Designing an antibody Fv against a CdiI immunity protein

The target is a CdiI immunity protein domain-containing protein from Intrasporangium, possibly a single domain of it: MEYVPVVDRPPGPRISREPLDQYPYLRGLSLDWLDRYDESALDEVDEFLRSHREGIDRESAGHDLSVYLCNWVVVNVEAAYWVLDQFGTCYVELGDVQLDPYRHVVQCIADRRPVARRFVLQAWKLEPPGLV

The starting Fv, numbered sequentially along each chain: VH: DVQLQESGPSLVKPSQTLSLTCSVTGDSISNRFWSWIRKFPGNRLEYMGYVNREGITFYNPSLKSRISITRDTSKNQYYLDLNSVTTEDTATYYCANKNLEYWGQGTLVTVSA VL: DIVLTQSPATLSVTPGNSVSLSCRASQSIENKLHWYQQKSHESPRLLIKFANQLESGIPSRFSGSGSGTDFTLSINSVETEDFGMYFCQQSYDRPPTFGGGTKLEIK

Computed backbone of the complex, before any changes:
């Protein structure tokens, strides 16, 4: 999995409401949606998973897509922040709940299901649009 | 400590674009989501939309793409443009953060020939 | 859009007495209901969020209750500074919507 070296991380978890540009594998694929965080970008994520299943490193893609989905939520859900722990796991915290996209992404690669919107819906259920 | 102040014309002619500015002090607009709300004669409130930290917007469908919310982080301001106005757009316009905790004082905009 | 119906439209009260204001939603909105006060020539002020959570700096004579479709704002021992308009607002679904308001006025 060594798409994000442990040595490059500070001690303890990093926390932010700012997008984290840490998709080395996906950057190498020249995907034009990596810098967009609108709803159309979620469709691109699901199309990418559907169209590249046979030729992708599932672990590297899974990690980078997990970071992307955390960023998407942080951009679009005001109360959300991402946590990047010392082992390279990125997840979203929103109130008392943690949302970990990695399992969803790995499952989508296996099942060809739309994962991006399912993950986002979990965050939106905790902080519905309109007021938060 | 966060303060918002609306500015812009108080009179707009039908079919023109209503343009307002919200000036924010006490916080960087990059740190929050920002919204516009209006209050019609008769006390009906309408949430018009918001812009997030990255400039991505949500607009009330009732405004049917007539609305645009933009921002200028270097001036710490965000803006409302409402196109093709009619007399039904006469209202007091408020800027606020997305969660409606901090509100501007409001500015009355009258649409009249 | 989710419709919020406030009643009564006007409520006349003598200072010192207690009142309750109603807000009813057209569908369940869980606890995603918020209350605002607006006095003449002022901006709305958030009083209660999530049905029953008192906003910082709001006097404890204000309280909220309810869930689902029926919500109540209560003011215990109304003071002269409390007169004005009261609005409910839902954040369950987009677009956020407001009730038509209740005017609280001196009897």

All structures and binding effects described here are model predictions, not experimental findings.

Trial 1. Problem: What happens to binding when the binder carries heavy R32E + light F50L? Solution: Binding probably deteriorates. In the starting design, heavy R32 in CDR-H1 grazes target E78, and light F50 in CDR-L2 rests against target V132. The variant has no reliable pose. A glutamate near E78 may be repelled, and leucine may fit less well than the ring, but the two effects cannot be separated. The starting design remains the incumbent.

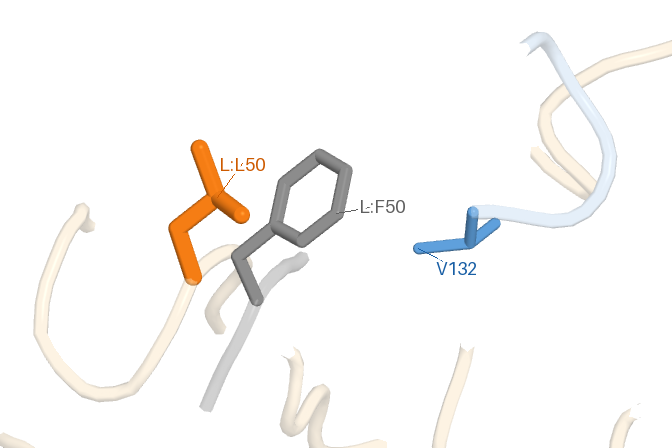
Light F50L near target V132, with the old side chain in gray, the new one in orange and target residues in blue. Each close-up shows one of several predicted models, with close polar atoms joined by dashes; some don't hold up in repeat predictions, and the text doesn't count them.

Trial 2. Problem: Does heavy F33I + light F50Y weaken binding? Solution: Yes, it is predicted to. Heavy F33 in CDR-H1 lies against target N76, V77 and E78, where a helix gives way to a loop, and its backbone hydrogen-bonds to E78. Isoleucine trades that flat ring for a branched chain, while tyrosine adds a hydroxyl to the ring touching target V132. Either could explain why the model cannot place the variant with confidence. Neither edit is kept.

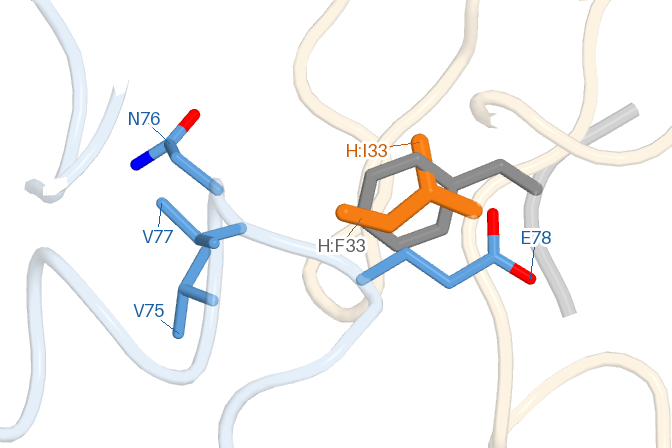
Heavy F33I beside target V75, N76, V77 and E78.

Trial 3. Problem: Should light K32R + H34W be considered a gain-of-binding variant? Solution: Yes, it is predicted to gain binding. Both positions are in CDR-L1. Light K32 leans on target P128, whereas R32 hydrogen-bonds to the backbone of target K125. Light H34 has no steady contact, but W34 takes up the packing against P128. Arginine suits an exposed carbonyl and aromatic rings suit proline, so either edit may help. The pose shifts, and heavy N99 loses its packing and backbone hydrogen bond with target V132. This variant becomes the incumbent.

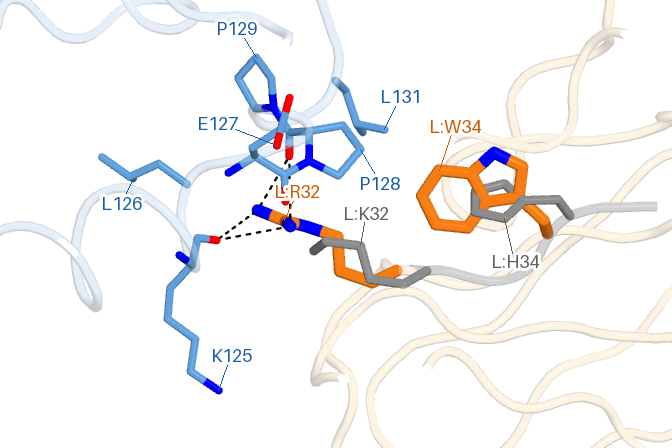
Light K32R + H34W with target K125 through P129 and L131.

Trial 4. Problem: How would binding shift if the binder took on light R94W? Solution: It would likely weaken sharply. Light R94 in CDR-L3 forms a salt bridge with target E39 and lies against target W124, both helical residues. Tryptophan offers bulk but no charge, and no dependable pose emerges, which suggests that the salt bridge matters. The incumbent stands.

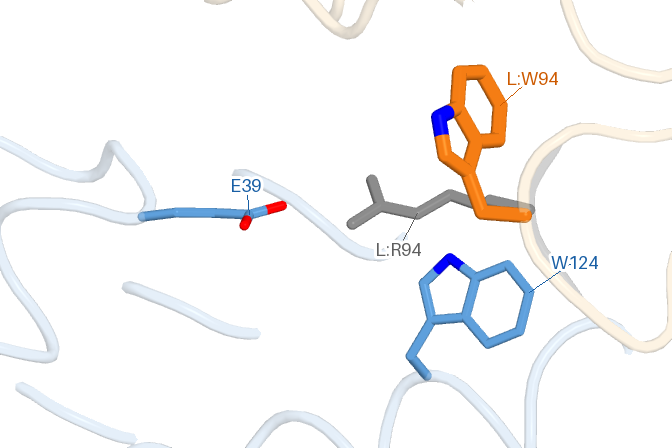
Light R94W, laid onto the earlier design's pose, with target E39 and W124.

Trial 5. Problem: What happens to binding with heavy F33V + light Y92W? Solution: It probably deteriorates severely. Valine is much smaller than the heavy F33 ring that covers target N76 to E78. Tryptophan enlarges light Y92, a CDR-L3 residue that only brushes target W124 and K125. The pose becomes uncertain, perhaps through lost packing at one site or crowding at the other. Both edits are dropped.

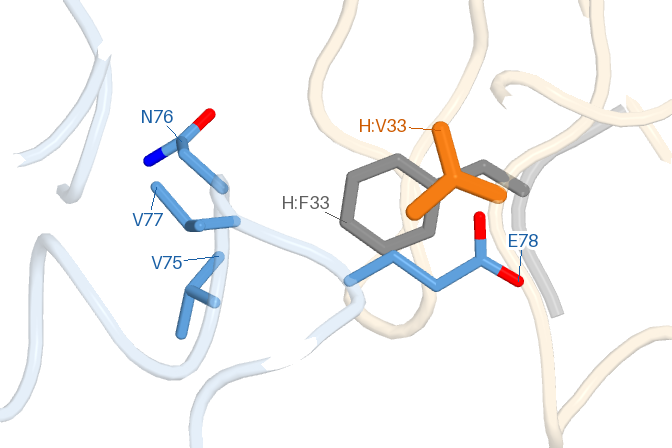
Heavy F33V next to target V75 through E78.

Trial 6. Problem: Does light R94P weaken binding? Solution: Yes, the predicted loss is large. Proline can neither pair with target E39 nor offer a long side chain to target W124, and it may distort CDR-L3. No trustworthy pose is found. Since the very different tryptophan also fares badly, losing the arginine is the simplest shared explanation. Light R94 stays.

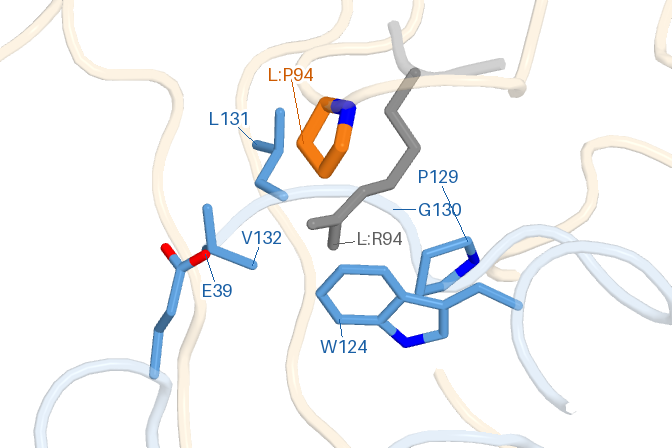
Light R94P with target E39, W124 and P129 through V132.

Trial 7. Problem: Should heavy R53L be considered a gain-of-binding variant? Solution: No, it is expected to lose much of its binding. Heavy R53 in CDR-H2 sits against target R17, a like charge, but also hydrogen-bonds to the backbone of target V74 and E78. Leucine removes the repulsion along with the hydrogen-bond donors, and the model settles on no clear pose. The bonds apparently outweigh the repulsion, and the incumbent is unchanged.

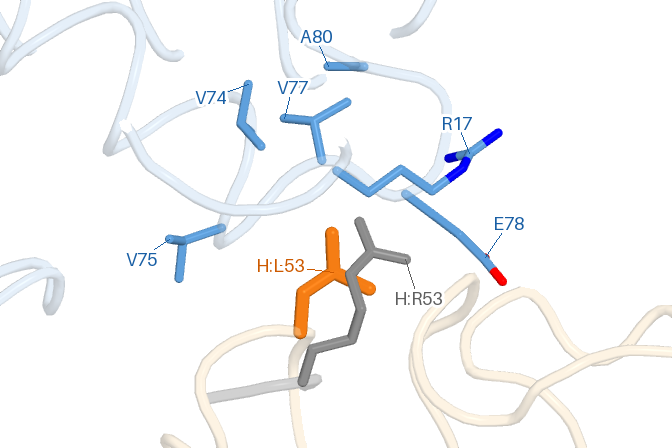
Heavy R53L among target R17, V74, V75, V77, E78 and A80.

Trial 8. Problem: How would binding shift if the binder took on heavy K98R? Solution: It would likely weaken greatly. Heavy K98 in CDR-H3 forms a salt bridge with target E127. Arginine keeps the charge, yet the variant lacks a convincing pose. The contacts do not explain this, though the broader guanidinium group may not fit. The lysine is retained.

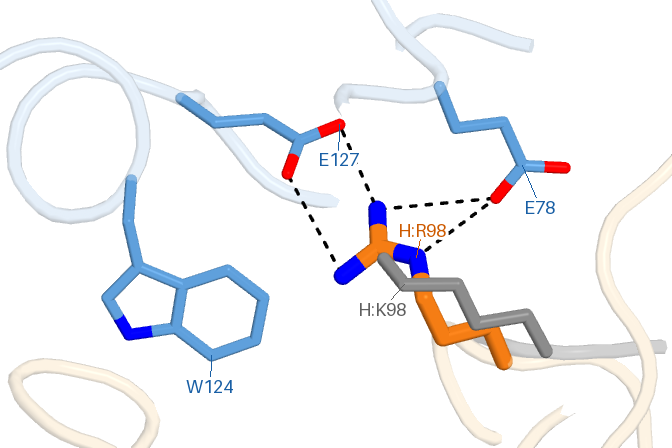
Heavy K98R with target E78, W124 and E127.

Trial 9. Problem: What happens to binding when the binder carries heavy E54K + light K49R? Solution: Binding probably improves. Heavy E54 in CDR-H2 touches target V75; K54 keeps that contact and adds a salt bridge to target E18. In the framework, light K49 has no steady contact, and R49 just reaches target P129 and G130. Elsewhere, light Y92 gains a hydrogen bond to target K125, while heavy R53 loses its bond to target V74 and light W34 comes off target P128. The charge reversal is a plausible cause, though it is not tested alone. Both edits enter the incumbent.

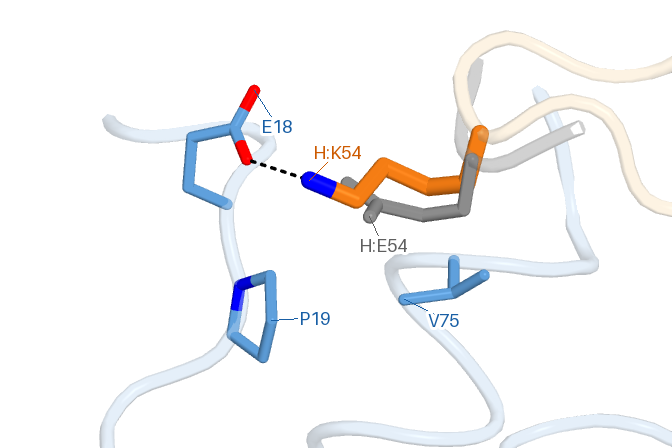
Heavy E54K with target E18, P19 and V75.

Trial 10. Problem: Does heavy N52R + light F50Y weaken binding? Solution: Yes, markedly, according to the prediction. Heavy N52 in CDR-H2 hydrogen-bonds to target N76 and the backbone of target V75, a short-range arrangement that arginine may overshoot. Light F50 now rests on target P128 and P129, where an added hydroxyl may be unwelcome. The variant cannot be placed reliably, and either edit could be responsible. The incumbent holds.

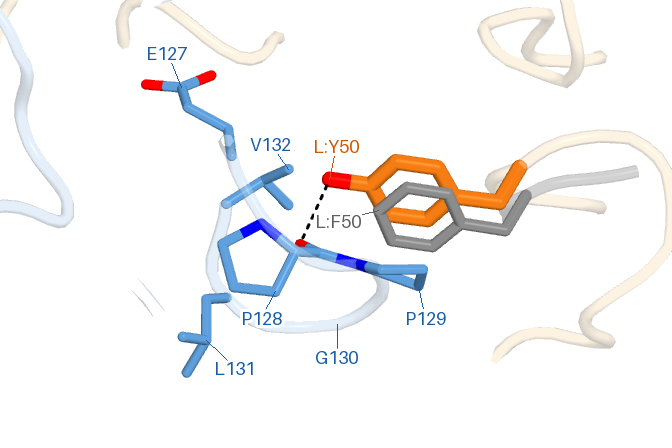
Light F50Y alongside target E127 through V132.

Trial 11. Problem: Should heavy R53L + N99K be considered a gain-of-binding variant? Solution: No, it is predicted to lose binding heavily. Leucine again cannot supply the hydrogen bond from heavy R53 to the backbone of target E78. Lysine puts a charge where heavy N99, in CDR-H3, meets target P129. The pose is unresolved. Heavy R53L alone is damaging in trial 7, so little can be inferred about N99K. Neither is carried forward.

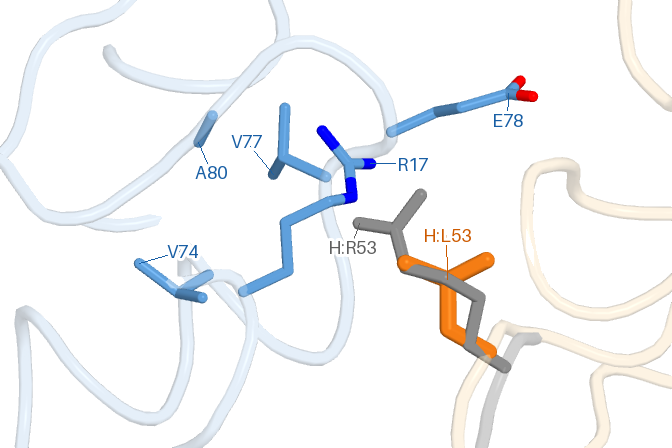
Heavy R53L with target R17, V74, V77, E78 and A80.

Trial 12. Problem: How would binding shift if the binder took on light Y92F? Solution: It would probably not shift appreciably. Light Y92 both packs against target K125 and hydrogen-bonds to it, and phenylalanine keeps only the packing. The hydroxyl therefore seems to add little, perhaps because water serves the lysine equally well. The incumbent keeps its tyrosine.

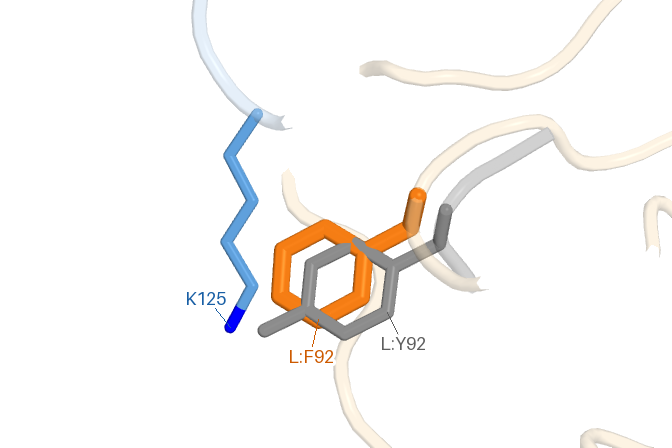
Light Y92F beside target K125.

Trial 13. Problem: What happens to binding with heavy F33L? Solution: It probably deteriorates steeply. Leucine stays hydrophobic but lacks the flat face that heavy F33 presents to target N76, V77 and E78, and no credible pose results. This single edit points to a need for the ring, consistent with the isoleucine and valine variants. Heavy F33 stays.

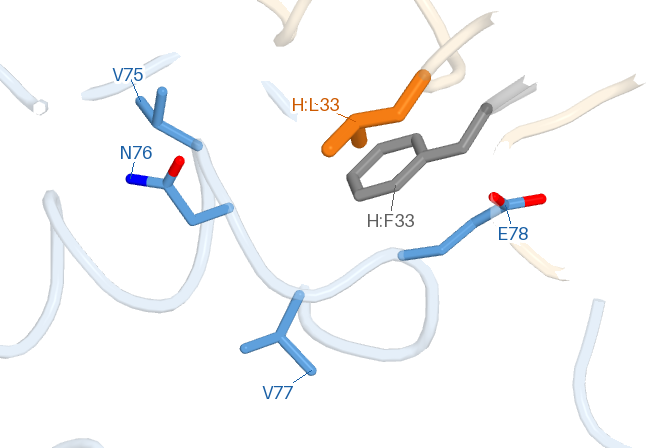
Heavy F33L against target V75 through E78.

Trial 14. Problem: Does heavy E101G weaken binding? Solution: No, it is predicted to strengthen it. Heavy E101 in CDR-H3 only skims target G130, and G101 skims G130 and L131. The larger changes are nearby: heavy N99 settles against target G130 and light R49 against target P129, while heavy K98 loses its packing on target E78. Removing an acidic side chain may let the target's C-terminal tail nestle closer. The edit joins the incumbent.

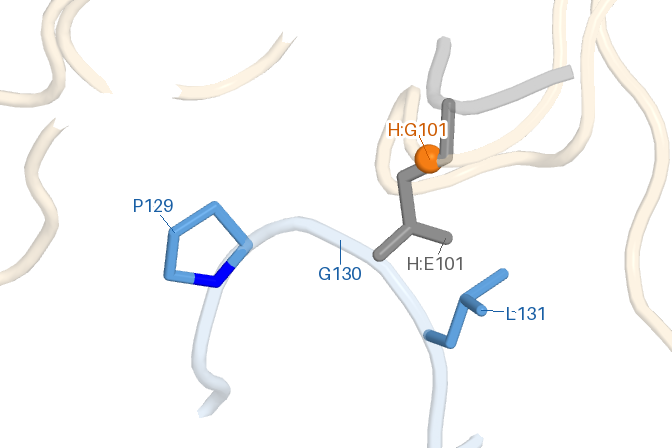
Heavy E101G near target P129, G130 and L131.

Trial 15. Problem: Should light W34F + F50A be considered a gain-of-binding variant? Solution: Yes, it is expected to gain binding. Light W34 contacts target P129, and the smaller F34 contacts both P129 and G130. Light A50 gives up the contact F50 has with target P128 but keeps P129. Light R32 gains packing on P129 and a hydrogen bond to the backbone of target E127, while heavy N99 comes off G130 and light R49 off P129. Less bulk may let the tail reseat, although neither edit can be credited alone. This variant becomes the incumbent.

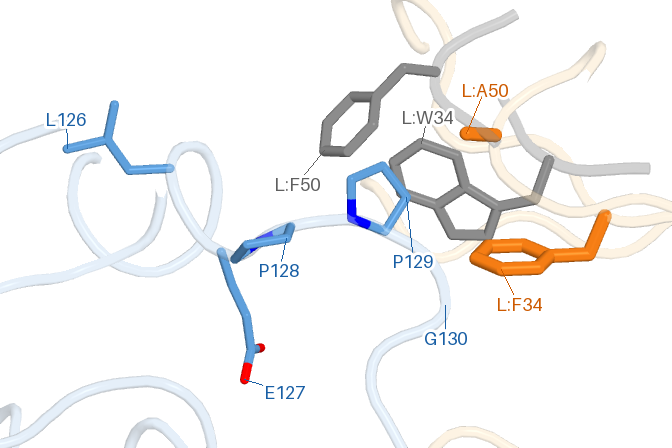
Light W34F + F50A with target L126 through G130.

The best design overall is that last incumbent, predicted to bind far better than the start and modelled with a confident interface. Relative to the start, it carries heavy E54K + E101G and light K32R + H34F + K49R + F50A: VH: DVQLQESGPSLVKPSQTLSLTCSVTGDSISNRFWSWIRKFPGNRLEYMGYVNRKGITFYNPSLKSRISITRDTSKNQYYLDLNSVTTEDTATYYCANKNLGYWGQGTLVTVSA VL: DIVLTQSPATLSVTPGNSVSLSCRASQSIENRLFWYQQKSHESPRLLIRAANQLESGIPSRFSGSGSGTDFTLSINSVETEDFGMYFCQQSYDRPPTFGGGTKLEIK

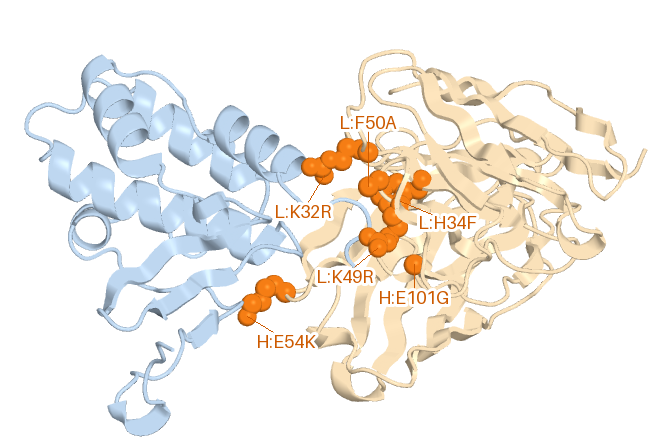
The final complex, with the target in pale blue, the binder in pale orange and side chains that differ from the start as orange spheres.

Against the target's V75 to E78 stretch, the predictions favor an aromatic ring at heavy 33 and a backbone-bonding arginine at heavy 53, with heavy N52 as a short polar partner. They also favor positive charges facing the target's glutamates: light R94 at E39, heavy K98 at E127 and probably heavy K54 at E18.

Along the target's C-terminal tail, they favor room, with glycine at heavy 101 and, as a pair, phenylalanine at light 34 and alanine at light 50. Light R32 bonds to the backbone of target K125 and E127, and light R49 contacts target G130, though neither is tested alone. At light 92, tyrosine and phenylalanine serve about equally.

The predictions argue against aliphatic replacements for heavy F33, uncharged replacements for heavy R53 or light R94, and even the conservative swap of heavy K98 to arginine.